Client: Which surface of the target does this nanobody cover?
The target is the addiction module toxin RelE from Bifidobacteriaceae: MPKPPFYSPIYLRDVKKYKQKHYDIEQVINIVRLICNGADSRELATYRDHILKGSYKGVHELHVSADVLLLYQVKEDCIIFLRLGSHDDLF
The starting nanobody is: QVQLQESGGGLVQAGGSLRLSCAASGSTYKEWKSTWYRQAPGKQREWVATMENYKFMLYASSVEGRFTLSRDNAKNTVYLQMNSLKPEDTAVYYCNLPGKLYLYWGQGTQVTVSS

Structure prediction before any mutation:
């Protein structure tokens, strides 16, 4: 079942910063589309998608590119997009 | 709190087009957001499309390429342009805020696509 996106305010700020730096945001939009439309684990595995442990339990970390990570949560009725950034910025 | 109201439905032949409107009541047009859902008789409500503040549009794969979100800042309104309509698109269409699945559902606007 496809699920709508919910964008946290911090995620929207992260996206704005990347757009201002001329990062190709289309990559992010395409991945968001895949997630919301129920992409299978094989499709997401190519982005090294995995669930974080410890204090980030239940949060997915996905690699948009080598230096850009997408953090999100899967909920019953929606997908919550939390952050977009480098490992050092997010952790 | 912003309330969103749907209009623009109707009867159309397969292959035809309709434009739905989603108007915000009582607010200035600063942060336009909408999520469209549809519900056919006997089925669960399903997500169709979402618009976010930065013209960040996302579509369910069943409608991508056929439906297009847009907005008119002067009219405080988001539009869902529906092209190449199929009988399977027959449903009541609702708009709401992104992520507000549990809030008030209005009457919606009926779209009927005849074969």
């Amino acid at each position: 079942m496809p699920k709508p996106p919910f964008y946290s305010p911090i995620y929207l700020r992260d996206v704005k910063k990347y757009k201002q730096k001329h990062y190709d945001i289309e990559q992010v939009i395409n991945i968001v589309r895949l997630i919301c439309n129920g992409a299978d684990s094989r499709e997401l595995a190519t982005y090294r998608d995995h669930i974080l442990k410890g204090s980030y339990k239940g949060v997915h970390e996905l690699h948009v590119s080598a230096d850009v990570l997408l953090l999100y949560q899967v909920k019953e009725d929606c997908i919550i997009f939390l952050r977009l950034g480098s490992h050092d910025d997010l952790f | 709190q912003v309330q969103l109201q749907e209009s623009g439905g109707g009867l159309v032949q397969a292959g035809g087009s309709l434009r739905l409107s989603c108007a915000a009541s009582g607010s200035t047009y600063k942060e336009w957001k909408s999520t469209w859902y549809r519900q056919a008789p006997g089925k669960q409500r399903e997500w169709v499309a979402t618009m976010e503040n930065y013209k960040f549009m996302l579509y369910a794969s069943s409608v991508e390429g056929r439906f297009t979100l847009s907005r008119d800042n002067a009219k405080n309104t988001v539009y869902l342009q529906m092209n190449s309509l199929k009988p399977e698109d027959t449903a009541v269409y609702y708009c709401n805020l992104p992520g507000k699945l549990y809030l008030y559902w209005g009457q919606g606007t009926q779209v009927t696509v005849s074969s």

Consultant: It covers the proline-rich N-terminus, the following strand and a neighbouring helix. Binder W47 lies across target P2 to P5 and C36, with binder Y37 beside target P4. CDR2 reaches from target Y7 to the helix, where binder Y59 and S61 hydrogen-bond to target N37 and binder E64 forms a salt bridge with target R33. Numbering is sequential along each chain, not an antibody scheme. All structures and outcomes here are a model's predictions, plausible but never measured.

Client: What does P98A+Y102F do in the binder's CDR3? P98 grazes target F6, and Y102 grazes target D77.

Consultant: The variant is predicted to bind more weakly. Neither new residue keeps a steady contact, although binder K33 gains a hydrogen bond to the backbone of target P5. Losing proline's rigidity may loosen the loop, but either replacement could be responsible.

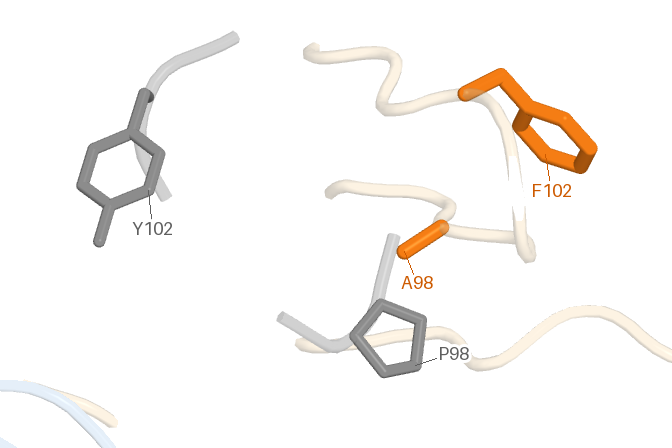
P98A+Y102F, with the old binder overlaid on the new pose and no target residue near enough to draw; close-ups show old side chains gray, new ones orange and target residues blue. Only one of the repeated predictions is pictured each time, with dashes for its possible hydrogen bonds; the text follows the consensus of the predictions, so the two can differ.

Client: And F56S+L58W in CDR2? F56 rests against target Y7 and I29, while L58 sits among target P5, V32, R33 and C36.

Consultant: The modelled interface deteriorates sharply, leaving no reliable placement for the binder. Serine probably leaves a hydrophobic patch uncovered, while tryptophan may be too large for the leucine's niche.

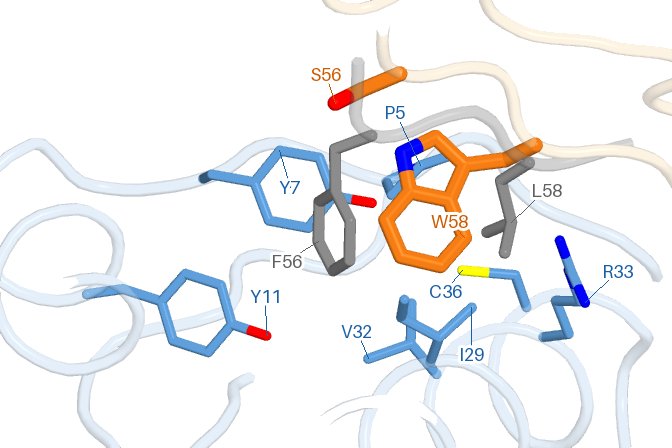
F56S+L58W near target P5, Y7, I29, V32, R33 and C36.

Client: What about F56S+L101F? It removes the same ring from target Y7 and I29, and changes a CDR3 leucine with no steady contact.

Consultant: Predicted binding is much weaker, again without a dependable pose. F56S is common to both variants, which makes the missing ring the likelier cause.

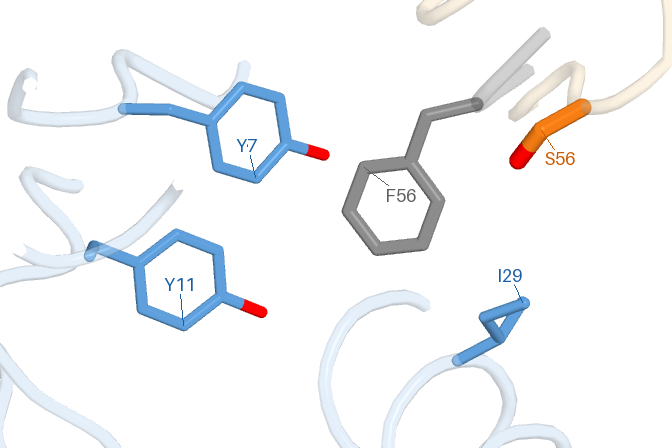
F56S beside target Y7, Y11 and I29.

Client: How does Y54R+P98M fare? Binder Y54 has no lasting partner, and P98 only brushes target F6.

Consultant: It is far less likely to bind, by the model, which cannot settle on a complex. So little original contact hardly explains that; perhaps proline matters for the shape of CDR3.

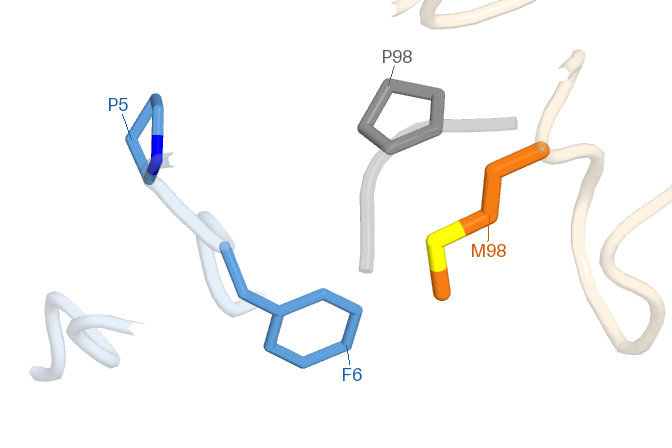
P98M near target P5 and F6, overlaid on the earlier pose.

Client: Take T50L+L58I. Both original residues touch target P5, and L58 also meets the target helix.

Consultant: The pair is predicted to be very damaging, and no trustworthy pose emerges. Leucine may crowd the threonine's space, and isoleucine branches closer to the backbone than leucine does. Hydrophobicity alone does not seem enough here.

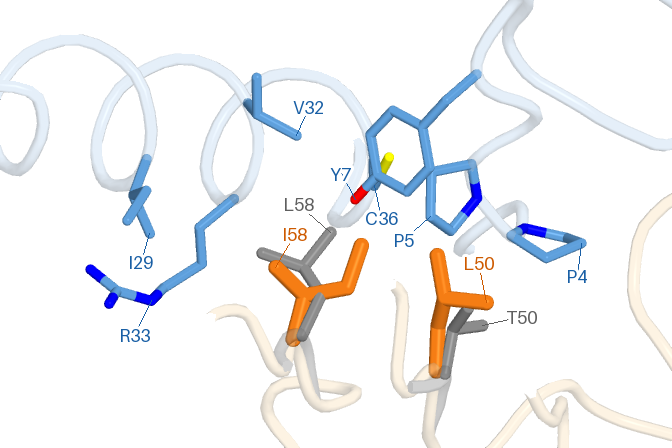
T50L+L58I near target P5, V32, R33 and C36, overlaid on the earlier pose.

Client: What happens with E52S+L101F? E52 lies against target Y7 and L12, while L101 makes no steady contact.

Consultant: This is predicted to be tolerated, with little change. Binder S52 keeps target Y7 but loses L12, and F101 finds no partner. The glutamate's charge and reach appear dispensable, and the result strengthens the earlier suspicion of F56S.

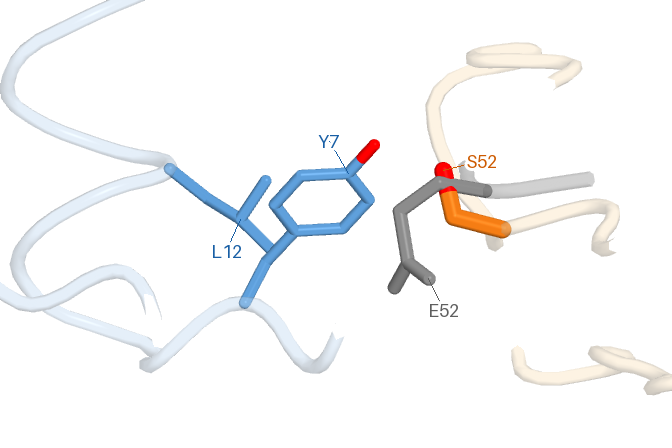
E52S beside target Y7 and L12.

Client: And T50I+P98M, replacing the threonine on target P5 and the proline skimming target F6?

Consultant: The variant is predicted to bind far more weakly and has no convincing pose. Both extra bulk at binder position 50 and methionine at 98 appear in earlier setbacks, so I cannot separate them.

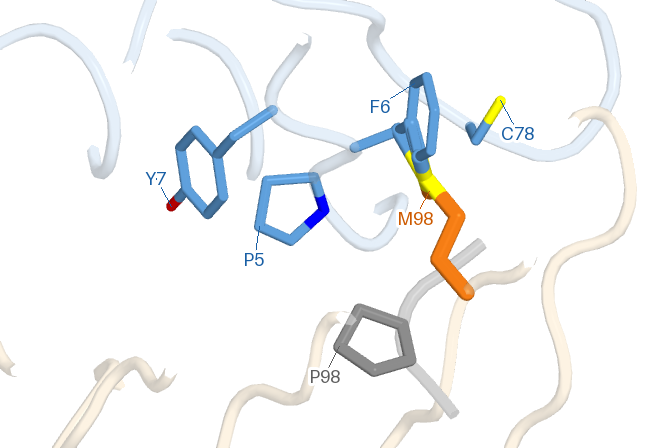
P98M near target P5, F6, Y7 and C78.

Client: Consider Y59R+Y102D. Y59 makes a backbone hydrogen bond to target N37, and Y102 lightly touches target D77.

Consultant: Predicted binding is essentially unchanged, so the starting design remains the parent sequence. Binder R59 keeps the bond, presumably because it needs no particular side chain. Binder D102 has no steady contact, and the salt bridge from binder E64 to target R33 disappears, suggesting it is not essential.

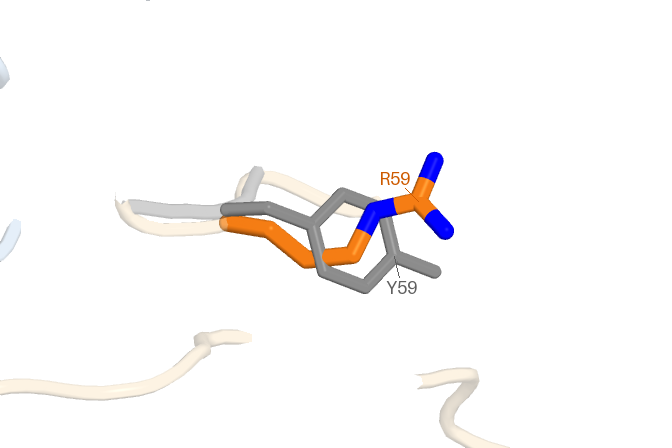
Y59R, with no target residue near enough to draw.

Client: What of F56I+L58K? These are the ring on target Y7 and I29 and the leucine against target P5 and the helix.

Consultant: Predicted binding is far weaker, with the binder's position left uncertain. Isoleucine lacks the flat aromatic face, and lysine would bring positive charge into a largely nonpolar niche beside target R33. Either could be costly.

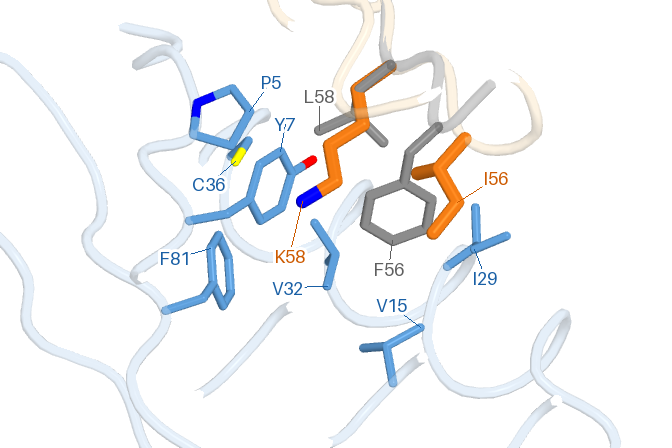
F56I+L58K near target P5, Y7, I29, V32 and C36, overlaid on the earlier pose.

Client: How about E31F+Y102H? E31, in CDR1, has no steady contact, and Y102 just reaches target D77.

Consultant: The modelled interface improves, and this variant becomes the parent sequence. Neither new residue holds a contact, though binder F56 now touches target L12. The contacts do not really explain the gain, which may be indirect.

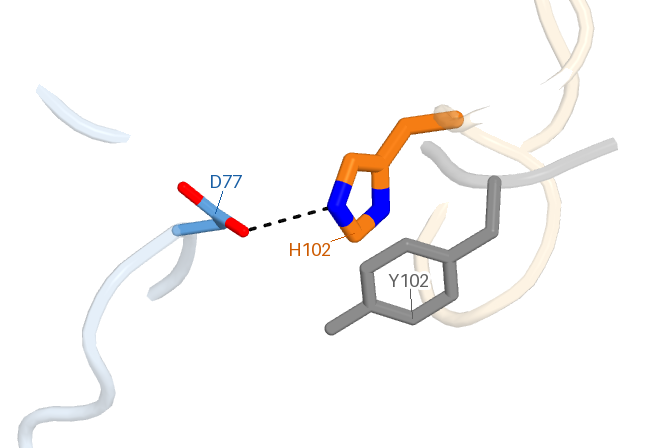
Y102H near target D77.

Client: From that parent, what does W32Y+E52T do? W32 has no regular partner, while E52 meets target Y7 and L12.

Consultant: It is predicted to be highly damaging. Binder T52 keeps only target Y7, and Y32 makes no steady contact. Binder Y54 picks up target L12, while binder F56 shifts from target L12 to I29. Serine at 52 also loses that L12 contact yet is tolerated, so threonine's branching or a structural role for W32 seems a likelier explanation.

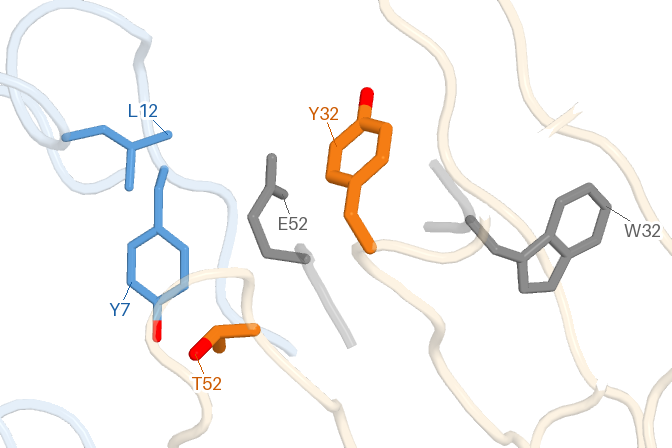
W32Y+E52T with target Y7 and L12.

Client: And Y54D+G99P? Neither original residue touches the target consistently.

Consultant: This variant is predicted to bind more tightly and takes over as the parent sequence. Binder P99 nestles against target P4, P5 and C78, and binder K100 and L101 both gain target F6. Binder F56 trades target V15 for I29, while D54 has no steady contact. Proline probably stiffens CDR3 and supplies a nonpolar ring that suits the target's prolines, although Y54D may contribute.

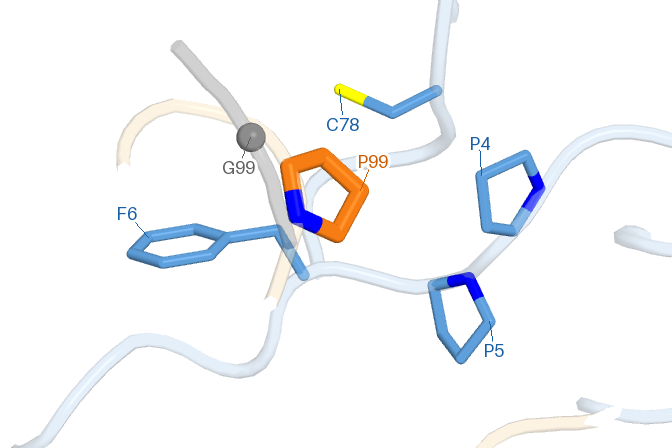
G99P with target P4, P5, F6 and C78.

Client: What about K30D+P99G? K30 has no steady contact, and P99 sits against target P4, P5 and C78.

Consultant: The modelled interface deteriorates severely, with no credible pose. Glycine gives up the ring and frees the loop. Earlier designs have a defined pose with G99, however, so K30D or the retained D54 probably plays a part.

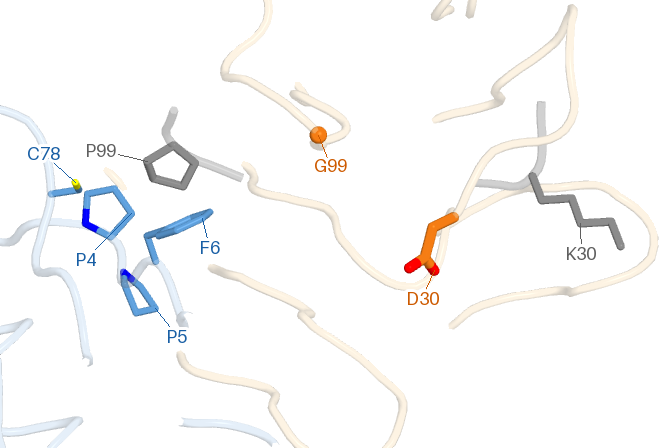
K30D+P99G near target P4, P5, F6 and C78, overlaid on the earlier pose.

Client: Suppose we take P99F+K100M, changing that same proline and the lysine lying against target F6 and I80.

Consultant: By the model, it is much less likely to bind. Neither new residue stays in contact; binder Y37 also loses target P4, and binder F56 loses target I29. Both new side chains are hydrophobic, so compact fit and loop shape probably matter more than nonpolar area.

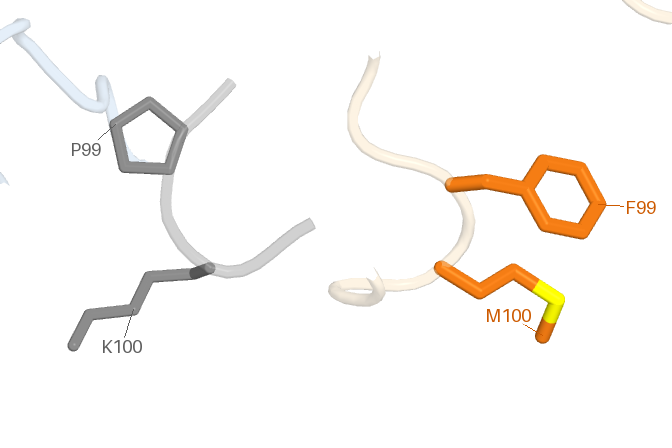
P99F+K100M, with the old binder overlaid on the new pose and no target residue near enough to draw.

Client: How does F56Y+L58R compare? F56 covers target Y7 and I29, and L58 contacts target P5, V32, R33 and C36.

Consultant: Predicted binding is much weaker, and the model cannot place the binder reliably. Tyrosine adds only a hydroxyl, though burying one can be costly. Arginine, large and charged beside target R33, looks the more disruptive replacement.

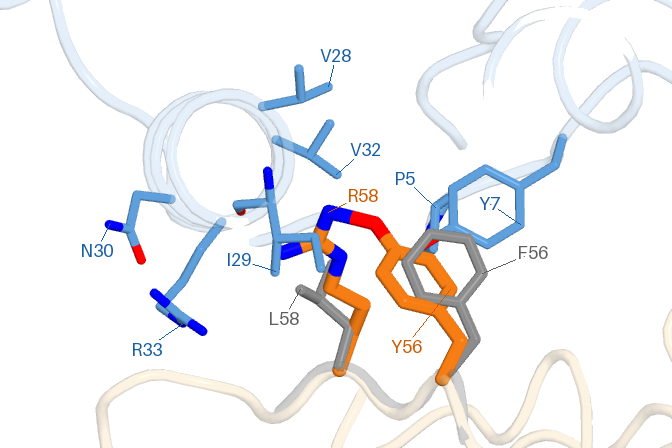
F56Y+L58R near target P5, Y7, I29, V32 and R33, overlaid on the earlier pose.

Client: And T50N+E52A? T50 touches target P5, while E52 touches target Y7 and L12.

Consultant: The combination is predicted to be very damaging. Binder N50 keeps target P5, A52 keeps only target Y7, and binder T35 gains target P4. Yet binder Y37, F56 and P99 lose target P4, I29 and P5 respectively. Asparagine's different shape and greater polarity may shift the binder, though alanine could share the blame.

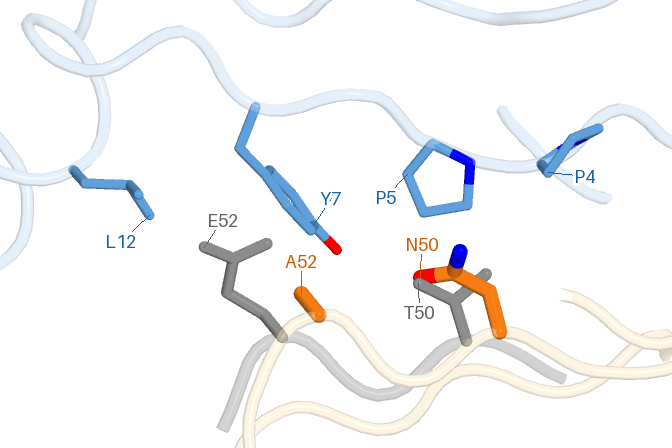
T50N+E52A with target P4, P5, Y7 and L12.

Client: What does F56W+Y59H give? F56 leans on target Y7 and I29, and Y59 has its backbone bond to target N37.

Consultant: The variant is predicted to bind far more weakly, with no well-defined complex. Since arginine is tolerated at binder position 59, I suspect tryptophan is too bulky for the phenylalanine's site.

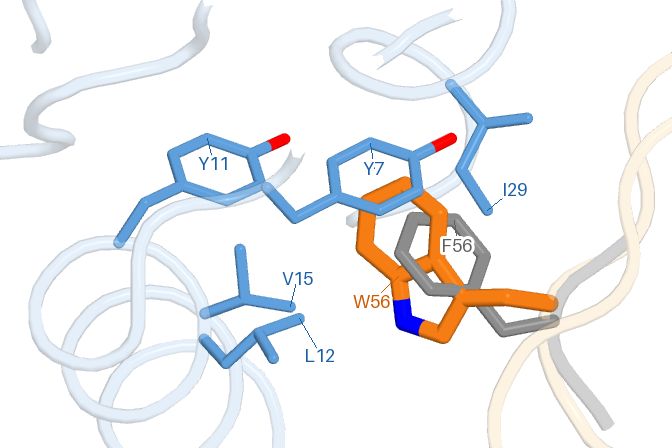
F56W near target Y7, Y11, L12, V15 and I29, overlaid on the earlier pose.

Client: What about T35F+F56L? Binder T35 grazes target P4, and F56 spans target Y7 and I29.

Consultant: The modelled interface deteriorates greatly. Binder F35 reaches target P4 and F6, but binder Y37 loses target P4, and binder P99 loses target P4 and P5. Binder L56 retains only target Y7. The added ring seems to displace existing contacts, while leucine covers less of the hydrophobic patch.

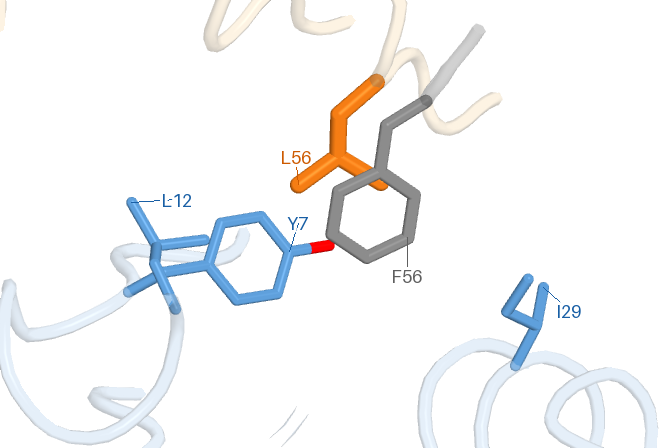
F56L near target Y7, L12 and I29.

Client: Which design comes out best overall?

Consultant: The one carrying E31F+Y54D+G99P+Y102H. It is predicted to bind much more tightly than the start, with a confidently modelled interface.
Its sequence is: QVQLQESGGGLVQAGGSLRLSCAASGSTYKFWKSTWYRQAPGKQREWVATMENDKFMLYASSVEGRFTLSRDNAKNTVYLQMNSLKPEDTAVYYCNLPPKLHLYWGQGTQVTVSS

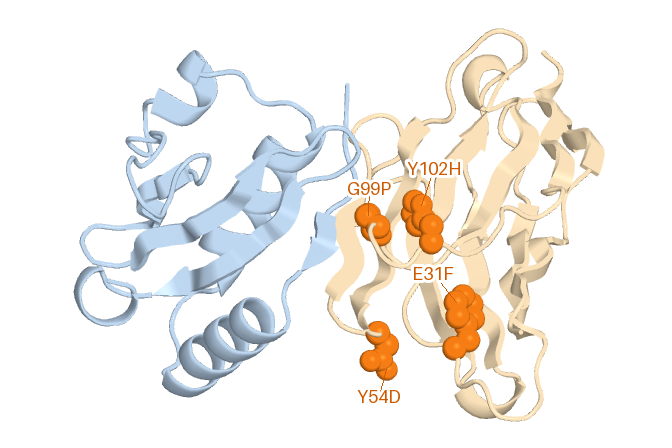
The final complex, with the target pale blue, the binder pale orange and side chains that differ from the start as orange spheres.

Client: So what does this target want from a binder?

Consultant: The predictions favor close-fitting nonpolar cover for its N-terminal prolines, from binder Y37, W47, a small T50 and a rigid P99. Binder P98, K100 and L101 gather around target F6, with K100 also reaching target I80. They favor phenylalanine at binder position 56 against target Y7 and I29, and leucine at 58 between target P5 and the helix. Binder Y59 and S61 supply hydrogen bonds to target N37, while the salt bridge to target R33 appears optional, and binder position 52 accepts serine.

The predictions argue against extra bulk at binder positions 35 and 50, charge or bulk at 58, and giving up F56 or either CDR3 proline. Every replacement comes paired with another, so each of these preferences is an inference.